The target is the bacterial large ribosomal subunit protein uL23: MSNYKVIKTVVLTEKSSAAMEDQNKYTFKVASSANKIEIANAVQKIFNVKVQSVNTMNYTGKKKRQRTAMAGKKANWKKAIVTLKSGEIINLY

The starting binder is an antibody Fv, numbered sequentially along each chain: VH: QVQLVQSGAEVKKPGASVKVSCKASGYTSTHYTHNWVRQAPGQGLEWMGENIPFVGYLYYDEKFQGRVTMTRDTSISTAYMELSRLRSDDTAVYYCARHEYDDDDDEVYWGQGTTVTVSS VL: DIQMTQSPSFLSASVGDRVTITCRASQSIGSDLAWYQQKPEKAPKRLIYKASTLDSGVPSRFSGSGSGTEFTLTISSLQPEDFATYYCQQLYVPRRTFGQGTKLEIK

Folding the sequences together gives this model.
């Protein structure tokens, strides 16, 4: 879908900021339905950069009080750590 | 329905700066971008840059890098574009454009334009 | 940097004619292309986005097609209110480049 619906926000913590400086890695909260290919494409199109790799982590919310809340369509946030190709940079403000 | 209202026409001398405002009213999304586009007399549309607030990103066309600043004041739903060290070839109509993204579709809204005249 | 080239630059046609405007990208942009109509002293109005999706409130005589590097805007039966300048814009990557425009004159 829209690239701007795939990327929800940037994660800025001491850990993620260090990864940006040291390893050219950027941490985003992304749509829980987004796969690594969609995330890579969104970052490349929004920021005009080349992506080397994407790693994702799922954060589970409250467990199954609503286990039927569309299993697989879940409301949990997904975190993506995006590594850019050498020489690429995203200047965040 | 979103409306974008821009500040009024400006007449400036070379070397000065201009700051154009763009106020949004009506319902708006949190997932949006602001774009600035200009059009010199009798010429086509020229993209200047964009602000993507929800990821904290600004992108300026290289032509304007170092002379343009795009900011916002969310408390009054207003975006700003400031262009410094004006030259006569900066004479143009300056438009703000706002893209709002929804699950179903995207929407684009344009301001009415702000005429900036740079003359000696 | 992606260049967008429109053709023709000027077009003269009669009411009722079928009109075609072409936009070519210097590299593939998928379907990330919008078409705009601009009348004198007015802001642009988006007609089509994602190459072929008609914007809300736009008459069905307007249609868009293409993907990759070649895109077409078609007006199936020209009306007097269609006198305007038309622009394509790529939305694939920044700089979100515009074509140079096509001025449509009605005889």
């Amino acid at each position: 879908m829209s690239n701007y619906k795939v990327i929800k926000t940037v994660v800025l913590t001491e850990k993620s900021s260090a990864a940006m400086e040291d390893q050219n890695k950027y941490t985003f909260k992304v749509a829980s339905s987004a796969n690594k290919i969609e995330i890579a494409n969104a970052v490349q199109k929004i920021f005009n950069v080349k992506v080397q790799s994407v790693n994702t982590m799922n954060y589970t919310g409250k467990k199954k009080r609503q286990r039927t809340a569309m299993a697989g369509k879940k409301a949990n946030w997904k975190k993506a750590i995006v590594t850019l190709k050498s020489g690429e940079i995203i200047n965040l403000y | 329905q979103v409306q974008l209202v821009q500040s009024g026409a400006e007449v400036k001398k070379p070397g000065a700066s201009v700051k154009v405002s763009c106020k949004a009213s009506g319902y708006t999304s949190t997932h949006y971008t602001h774009n600035w586009v200009r059009q010199a007399p009798g010429q086509g549309l020229e993209w200047m840059g964009e602000n993507i607030p929800f990821v904290g990103y600004l992108y300026y066309d290289e032509k304007f890098q170092g002379r343009v600043t795009m900011t916002r004041d969310t408390s009054i739903s207003t975006a700003y574009m400031e262009l410094s060290r004006l030259r006569s070839d900066d004479t143009a109509v300056y438009y703000c454009a706002r893209h709002e993204y929804d699950d179903d579709d995207d929407e684009v809204y344009w301001g009415q334009g702000t005429t900036v005249t740079v003359s000696s | 940097d992606i260049q967008m080239t429109q053709s023709p630059s000027f077009l003269s046609a009669s009411v009722g004619d079928r009109v075609t405007i072409t936009c070519r990208a210097s590299q593939s942009i998928g379907s990330d292309l919008a078409w705009y109509q601009q009348k004198p002293e007015k802001a642009p109005k988006r007609l089509i986005y994602k190459a072929s999706t008609l914007d809300s409130g736009v008459p069905s005589r307007f249609s868009g097609s293409g993907s990759g590097t070649e895109f077409t805007l078609t007006i199936s039966s020209l009306q007097p209110e269609d006198f305007a300048t038309y622009y394509c814009q790529q939305l694939y990557v920044p700089r979100r480049t515009f074509g140079q425009g096509t001025k449509l004159e009605i005889k």

All structures and outcomes here are computational predictions, and none has been confirmed by experiment.

What does heavy-chain Y101G do, replacing a CDR-H3 tyrosine that rests against Tyr4 and Lys5 in a target helix? Predicted affinity is far lower, and the starting design remains the running best. The mutant cannot be placed reliably on the target. Glycine has no side chain to cover those residues and also makes the loop more flexible, and either effect could account for the loss.

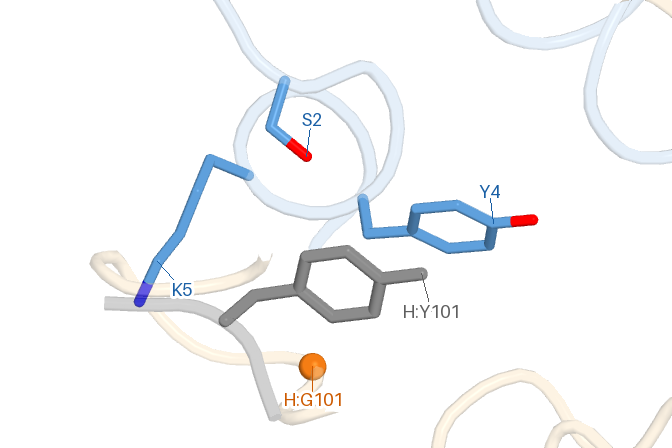
Heavy-chain Y101G is overlaid on the starting pose, with the old side chain in gray, the new residue in orange and target Ser2, Tyr4 and Lys5 in blue. Throughout, dashed lines are the polar contacts of just the one model drawn; some don't hold up in repeat predictions, and the text doesn't count them.

What about heavy-chain Y101L together with H31F? Tyr101 lies against target Tyr4 and Lys5, while His31 in CDR-H1 touches target Lys8. The pair is predicted to be strongly deleterious and is dropped. No dependable binding geometry emerges, so contacts cannot explain the result. Both changes remove polar groups beside target lysines, which may matter, but their effects cannot be separated.

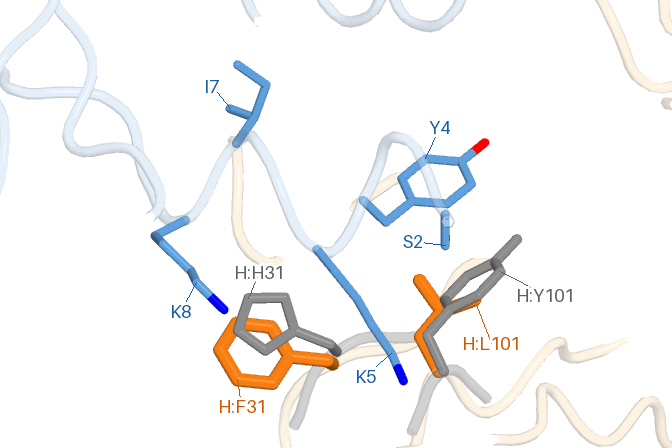
Heavy-chain Y101L and H31F appear with target Tyr4, Lys5, Ile7 and Lys8.

How does the heavy-chain trio I52L, V55Y and Y101R fare? In CDR-H2, Ile52 touches target Tyr4, and Val55 sits against target Thr9 and Phe47. Tyr101 covers target Tyr4 and Lys5. The combination is predicted to be neutral, so the running best stays.

The new Tyr55 spreads over target Tyr4, Ile7, Thr9, Val10, Ile46 and Phe47 and hydrogen bonds to the Ile7 backbone. However, Leu52 only grazes the target, and Arg101 keeps the Tyr4 contact but loses Lys5. Gains and losses may cancel, and in this combination position 101 evidently need not be aromatic.

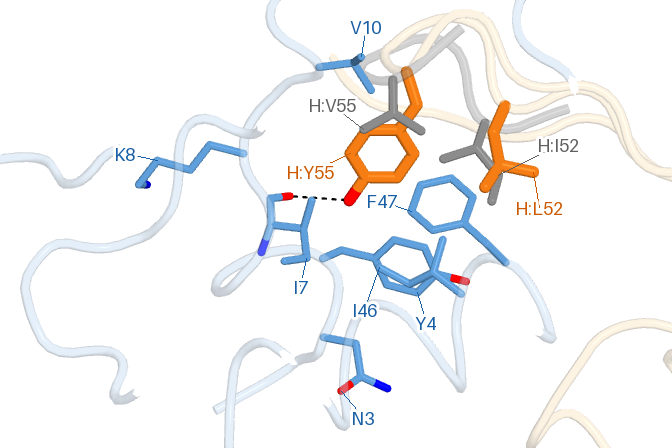
Heavy-chain V55Y and I52L are shown among target Tyr4, Ile7, Val10, Ile46 and Phe47.

What happens with heavy-chain H34L, G56M and L58I? His34 in CDR-H1 makes no lasting target contact. In CDR-H2, Gly56 shares a backbone hydrogen bond with target Tyr93, and Leu58 leans on that same residue. The result is a predicted gain, and this mutant becomes the running best.

Met56 keeps the backbone bond and lays its side chain across target Val10, Leu12 and Tyr93. Ile58 still touches Tyr93, Leu34 stays out of contact, and heavy-chain Phe54 trades its backbone bond with target Thr9 for one with Val10. Covering a hydrophobic patch that glycine left open is a plausible reason, though none of the changes is tested alone.

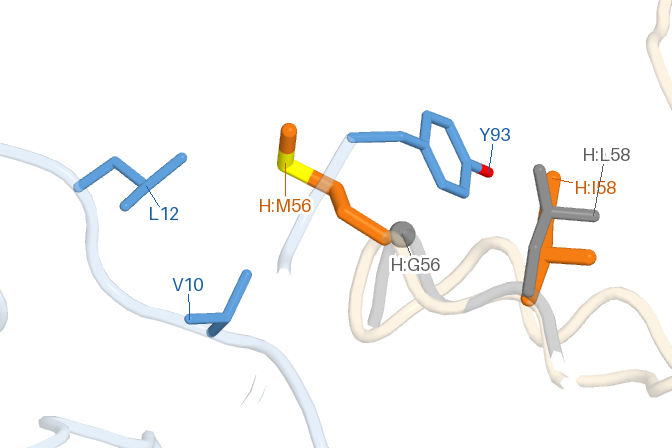
Heavy-chain G56M and L58I sit beside target Val10, Leu12 and Tyr93.

What comes of heavy-chain P53A, at a CDR-H2 proline that only brushes target Tyr93? Predicted affinity is higher, and the change is carried forward. Ala53 has just as little contact, but its heavy-chain neighbors adjust. Asn51 settles against target Tyr93, Phe54 regains its backbone bond to target Thr9, and Tyr59 hydrogen bonds to the backbone of target Ile46. Light-chain Pro94 loses touch with target Asn48. Removing proline's rigid ring probably lets CDR-H2 fit the surface more closely.

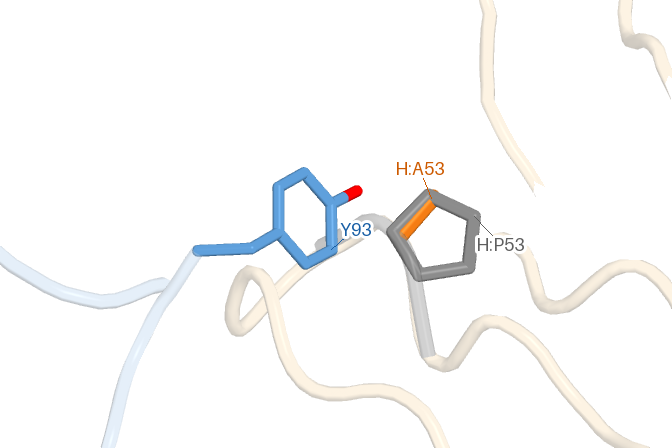
Heavy-chain P53A is shown next to target Tyr93.

How do heavy-chain M56V, Y57R and D105K affect the design? Met56 covers target Val10, Leu12 and Tyr93, and Tyr57 lies on target Phe47, Ile90 and Asn91. In CDR-H3, the backbone of Asp105 hydrogen bonds to target Lys5. This set is computed to be very unfavorable and is discarded.

Val56 has no stable contact, Arg57 retains only target Phe47, and Lys105 scarcely reaches target Lys5. Heavy-chain Asn51 also lets go of target Tyr93. Reduced hydrophobic coverage is a likely cause, and placing a positive charge near a target lysine may add to it.

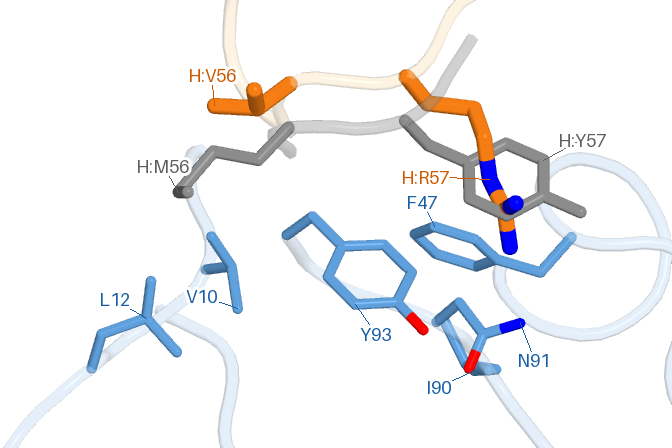
Heavy-chain Y57R and M56V appear with target Val10, Leu12, Phe47, Ile90, Asn91 and Tyr93.

What does heavy-chain Y57D do alone, replacing the ring that meets target Phe47, Ile90 and Asn91? It brings a large predicted loss, so Tyr57 stays. There is no trustworthy bound structure to inspect. Aspartate is short, charged and costly to pull out of water, which probably makes it a poor partner for this largely nonpolar patch.

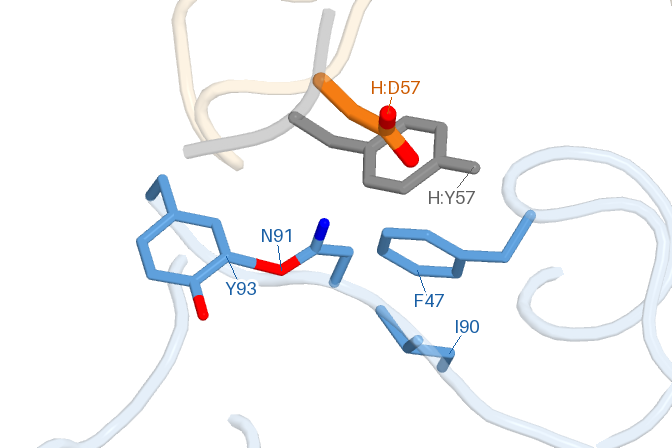
Heavy-chain Y57D is drawn with target Phe47, Ile90, Asn91 and Tyr93.

And heavy-chain V55I with D103Y? In the running best, Val55 nestles against target Thr9, Phe28 and Phe47, while Asp103 in CDR-H3 just skims target Lys5. Predicted affinity is much lower, and neither change is kept. The mutant's placement is too uncertain to reveal a cause. Size alone at position 55 is a doubtful explanation, since the larger tyrosine is tolerated in an earlier combination. Isoleucine's shape or the loss of a negative charge near target lysines could be responsible.

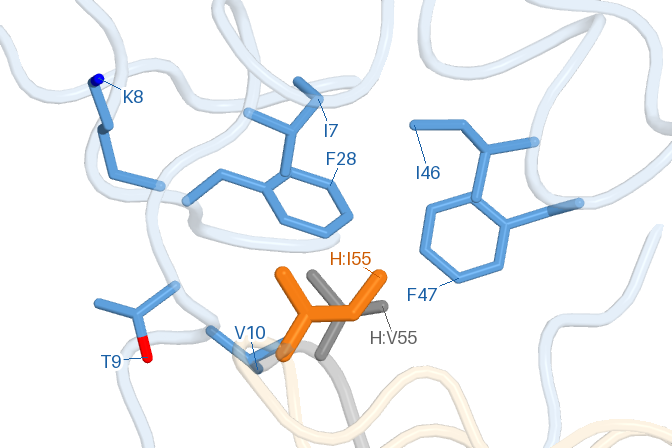
Heavy-chain V55I is shown among target Ile7, Thr9, Val10, Phe28, Ile46 and Phe47.

What if heavy-chain Y101M is paired with light-chain D32Y? Tyr101 rests on target Tyr4 and Lys5, whereas Asp32 in CDR-L1 has no persistent contact in the running best. The pair is predicted to be highly deleterious and is set aside.

Met101 touches the same target residues as tyrosine, and light-chain Tyr32 hydrogen bonds to the backbone of target Met1 and Ser2. These contacts do not explain the loss. A shift in the overall fit might, since heavy-chain Ile52 leaves target Tyr4 and heavy-chain Tyr59 loses its bond to target Ile46.

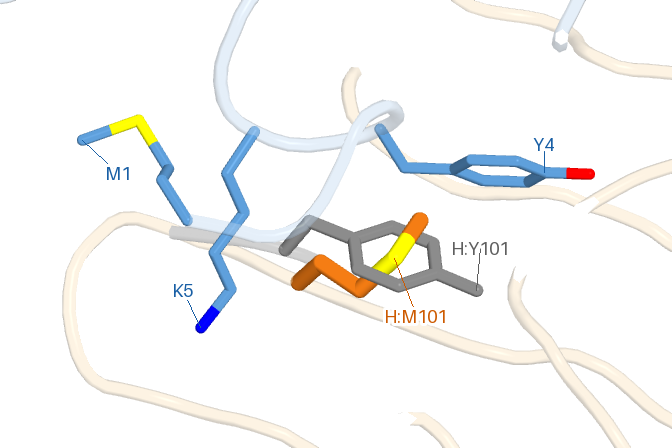
Heavy-chain Y101M appears beside target Met1, Tyr4 and Lys5.

What is the effect of heavy-chain F54W, I58Y and D105F? Phe54 in CDR-H2 presses against target Tyr4 and Ile7, while its backbone bonds to Thr9 and Val10 on a target strand. Ile58 touches target Tyr93, and the Asp105 backbone bonds to target Lys5. A large predicted loss leaves the running best unchanged. No credible pose results. Three bulkier side chains may crowd the interface, but this mutant cannot show which of them matters.

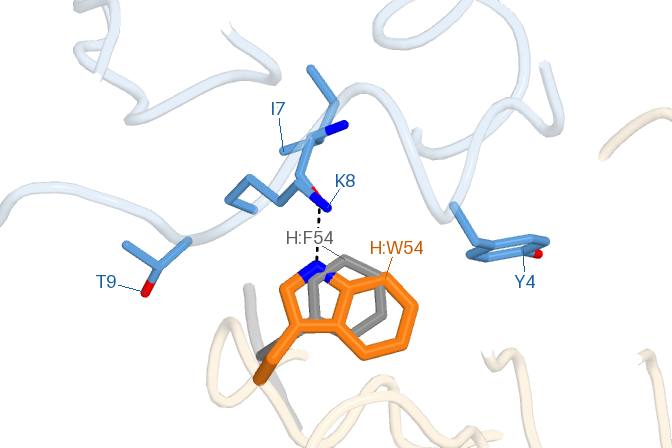
Heavy-chain F54W from the triple mutant is shown with target Tyr4, Ile7, Lys8 and Thr9.

What does heavy-chain F54W do by itself, at the residue that meets target Tyr4, Ile7, Thr9 and Val10? It is computed to be strongly unfavorable, and Phe54 is retained.

Trp54 still touches target Tyr4 and bonds to Thr9, and it adds contact with Lys8 and a hydrogen bond to the Ile7 backbone. However, the backbone pairing with Val10 disappears. Heavy-chain His31, Ile52 and Val55 also lose contacts with target Ile7, Tyr4 and Phe28, respectively. The larger ring seems to push the loop out of position, at a cost its new hydrogen bond cannot repay.

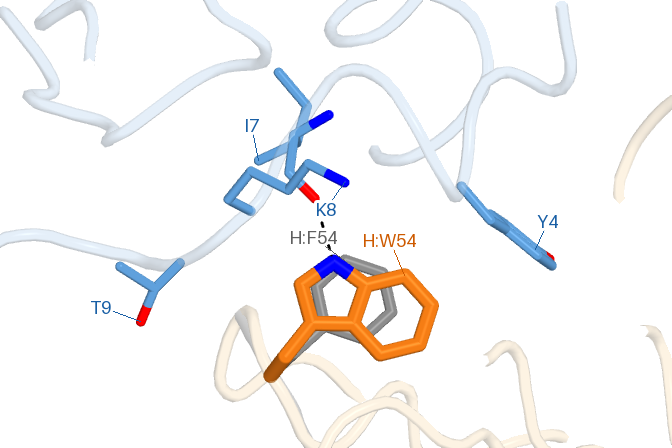
The single change heavy-chain F54W is drawn beside target Tyr4, Ile7, Lys8 and Thr9.

How do heavy-chain T30D and M56R fare together? Thr30 in CDR-H1 has no regular target partner, while Met56 spans target Val10, Leu12 and Tyr93. The pair is predicted to be beneficial and joins the running best.

Arg56 preserves methionine's contacts, including the backbone pairing, and adds a hydrogen bond to the backbone of target Tyr93. Its long hydrocarbon stem can apparently cover the patch while its tip makes a polar contact. Asp30 forms no lasting contact, though it might help through longer-range attraction to the target's lysines. Either change could contribute.

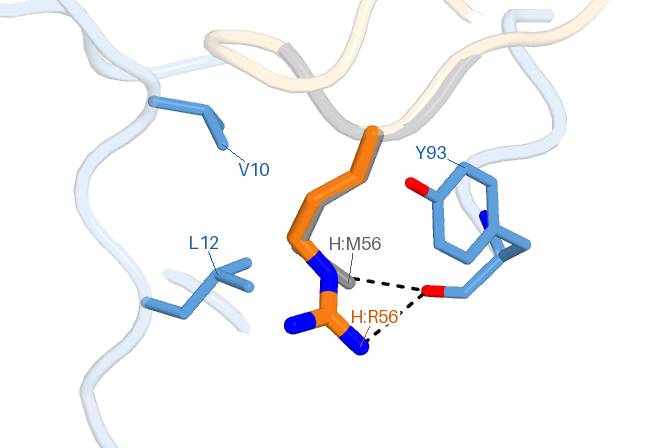
Heavy-chain M56R appears with target Val10, Leu12 and Tyr93.

What about heavy-chain F54W and D103L with light-chain V93N? Phe54 engages target Tyr4, Ile7, Thr9 and Val10, Asp103 now forms a salt bridge with target Lys8, and Val93 in CDR-L3 grazes target Lys45. Predicted affinity is far lower, and the running best holds.

Trp54 again reaches target Lys8 and loses the Val10 backbone bond. Leu103 makes a backbone bond to target Lys5 but cannot form the salt bridge, and Asn93 finds no stable partner. Tryptophan may be enough to explain the loss, given its effect alone, so the cost of the other changes is unclear.

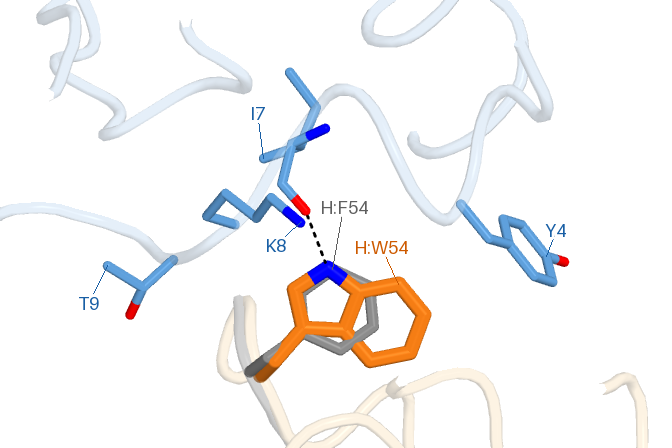
Heavy-chain F54W in this combination is shown near target Tyr4, Ile7, Lys8 and Thr9.

What follows from heavy-chain F54V and D106P? Phe54 lies on target Tyr4 and Ile7 and bonds to Thr9 and Val10, while Asp106 in CDR-H3 has only glancing contact with target Lys5. The mutant shows a large predicted loss and is not kept.

Val54 retains only target Tyr4, with both backbone bonds gone, and Pro106 makes no consistent contact. A salt bridge forms between light-chain Asp32 and target Lys45, but heavy-chain Glu50 loses its hold on target Tyr4. Valine may be too small to seat CDR-H2, and proline may also distort CDR-H3.

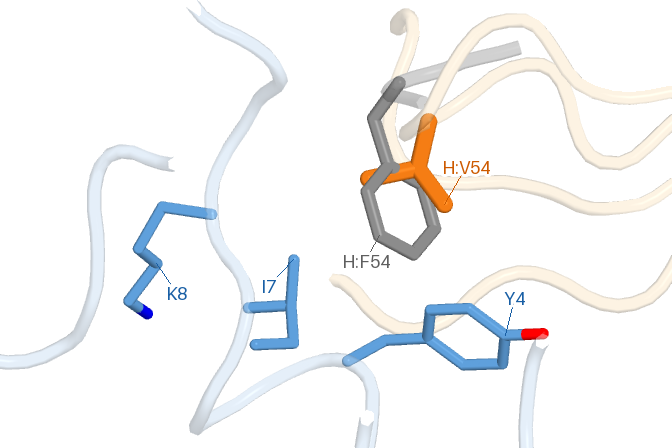
Heavy-chain F54V is drawn with target Tyr4, Ile7 and Lys8.

How does the design respond to heavy-chain R56N and Y57K? Arg56 covers target Val10, Leu12 and Tyr93, and Tyr57 covers target Phe47, Ile90 and Asn91. Predicted affinity is lower, so both residues stay as they are.

Asn56 keeps the backbone pairing with target Tyr93 but loses the extra hydrogen bond and no longer reaches Leu12. Lys57 touches target Phe47 and bonds to the Asn91 backbone, but gives up Ile90. Thinner coverage of both hydrophobic patches is the likely reason.

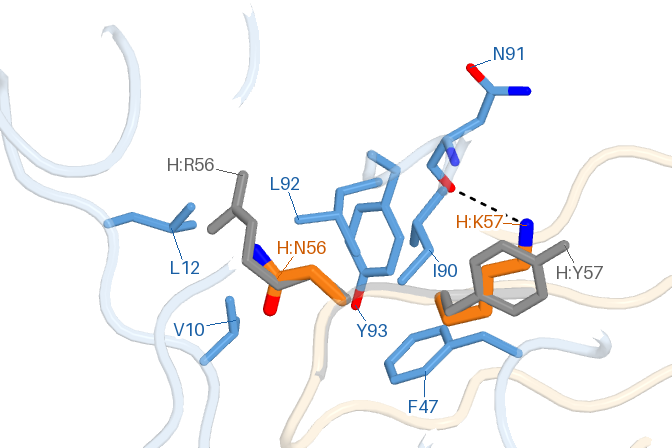
Heavy-chain R56N and Y57K appear among target Val10, Leu12, Phe47, Ile90, Asn91 and Tyr93.

The best design overall carries heavy-chain T30D, H34L, P53A, G56R and L58I, and its predicted affinity is far higher than that of the start: VH: QVQLVQSGAEVKKPGASVKVSCKASGYTSDHYTLNWVRQAPGQGLEWMGENIAFVRYIYYDEKFQGRVTMTRDTSISTAYMELSRLRSDDTAVYYCARHEYDDDDDEVYWGQGTTVTVSS VL: DIQMTQSPSFLSASVGDRVTITCRASQSIGSDLAWYQQKPEKAPKRLIYKASTLDSGVPSRFSGSGSGTEFTLTISSLQPEDFATYYCQQLYVPRRTFGQGTKLEIK

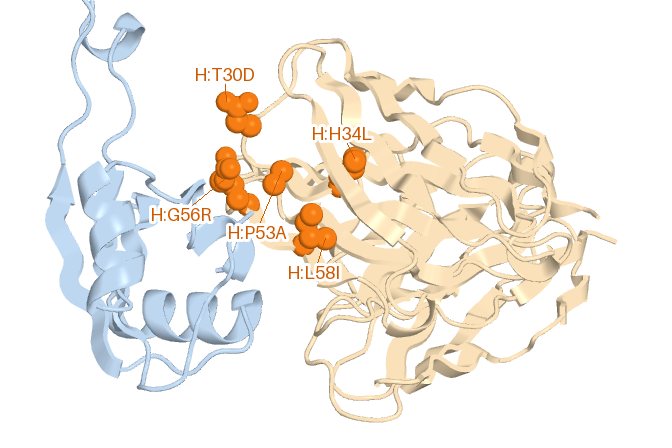
The whole final complex is shown with the target in pale blue, the binder in pale orange and the side chains that differ from the start as orange spheres.

The predictions favor an interface carried by heavy-chain CDR-H2, with backbone hydrogen bonds to target Thr9, Val10 and Tyr93. In that loop they prefer alanine over proline at 53, phenylalanine at 54 against target Tyr4 and Ile7, and tyrosine at 57 over target Phe47 and Ile90. Val55 adds nonpolar contact with target Phe28 and Phe47. At 56, a long side chain such as arginine or methionine reaches target Val10, Leu12 and Tyr93, although that evidence comes from combined changes.

Outside this loop, the predictions favor keeping heavy-chain Tyr101 against target Tyr4 and Lys5, with arginine tolerated in one combination. The best model also pairs heavy-chain Asp103 with target Lys8, and light-chain Tyr92 and Arg96 with target Lys45 and Tyr4. The clearest things to avoid in the heavy chain are tryptophan at 54, aspartate at 57 and glycine at 101, each a large predicted loss alone. Shorter side chains at 54 or 56, positive charges at 57 and removal of CDR-H3 aspartates also look unfavorable, but are tested only alongside other changes.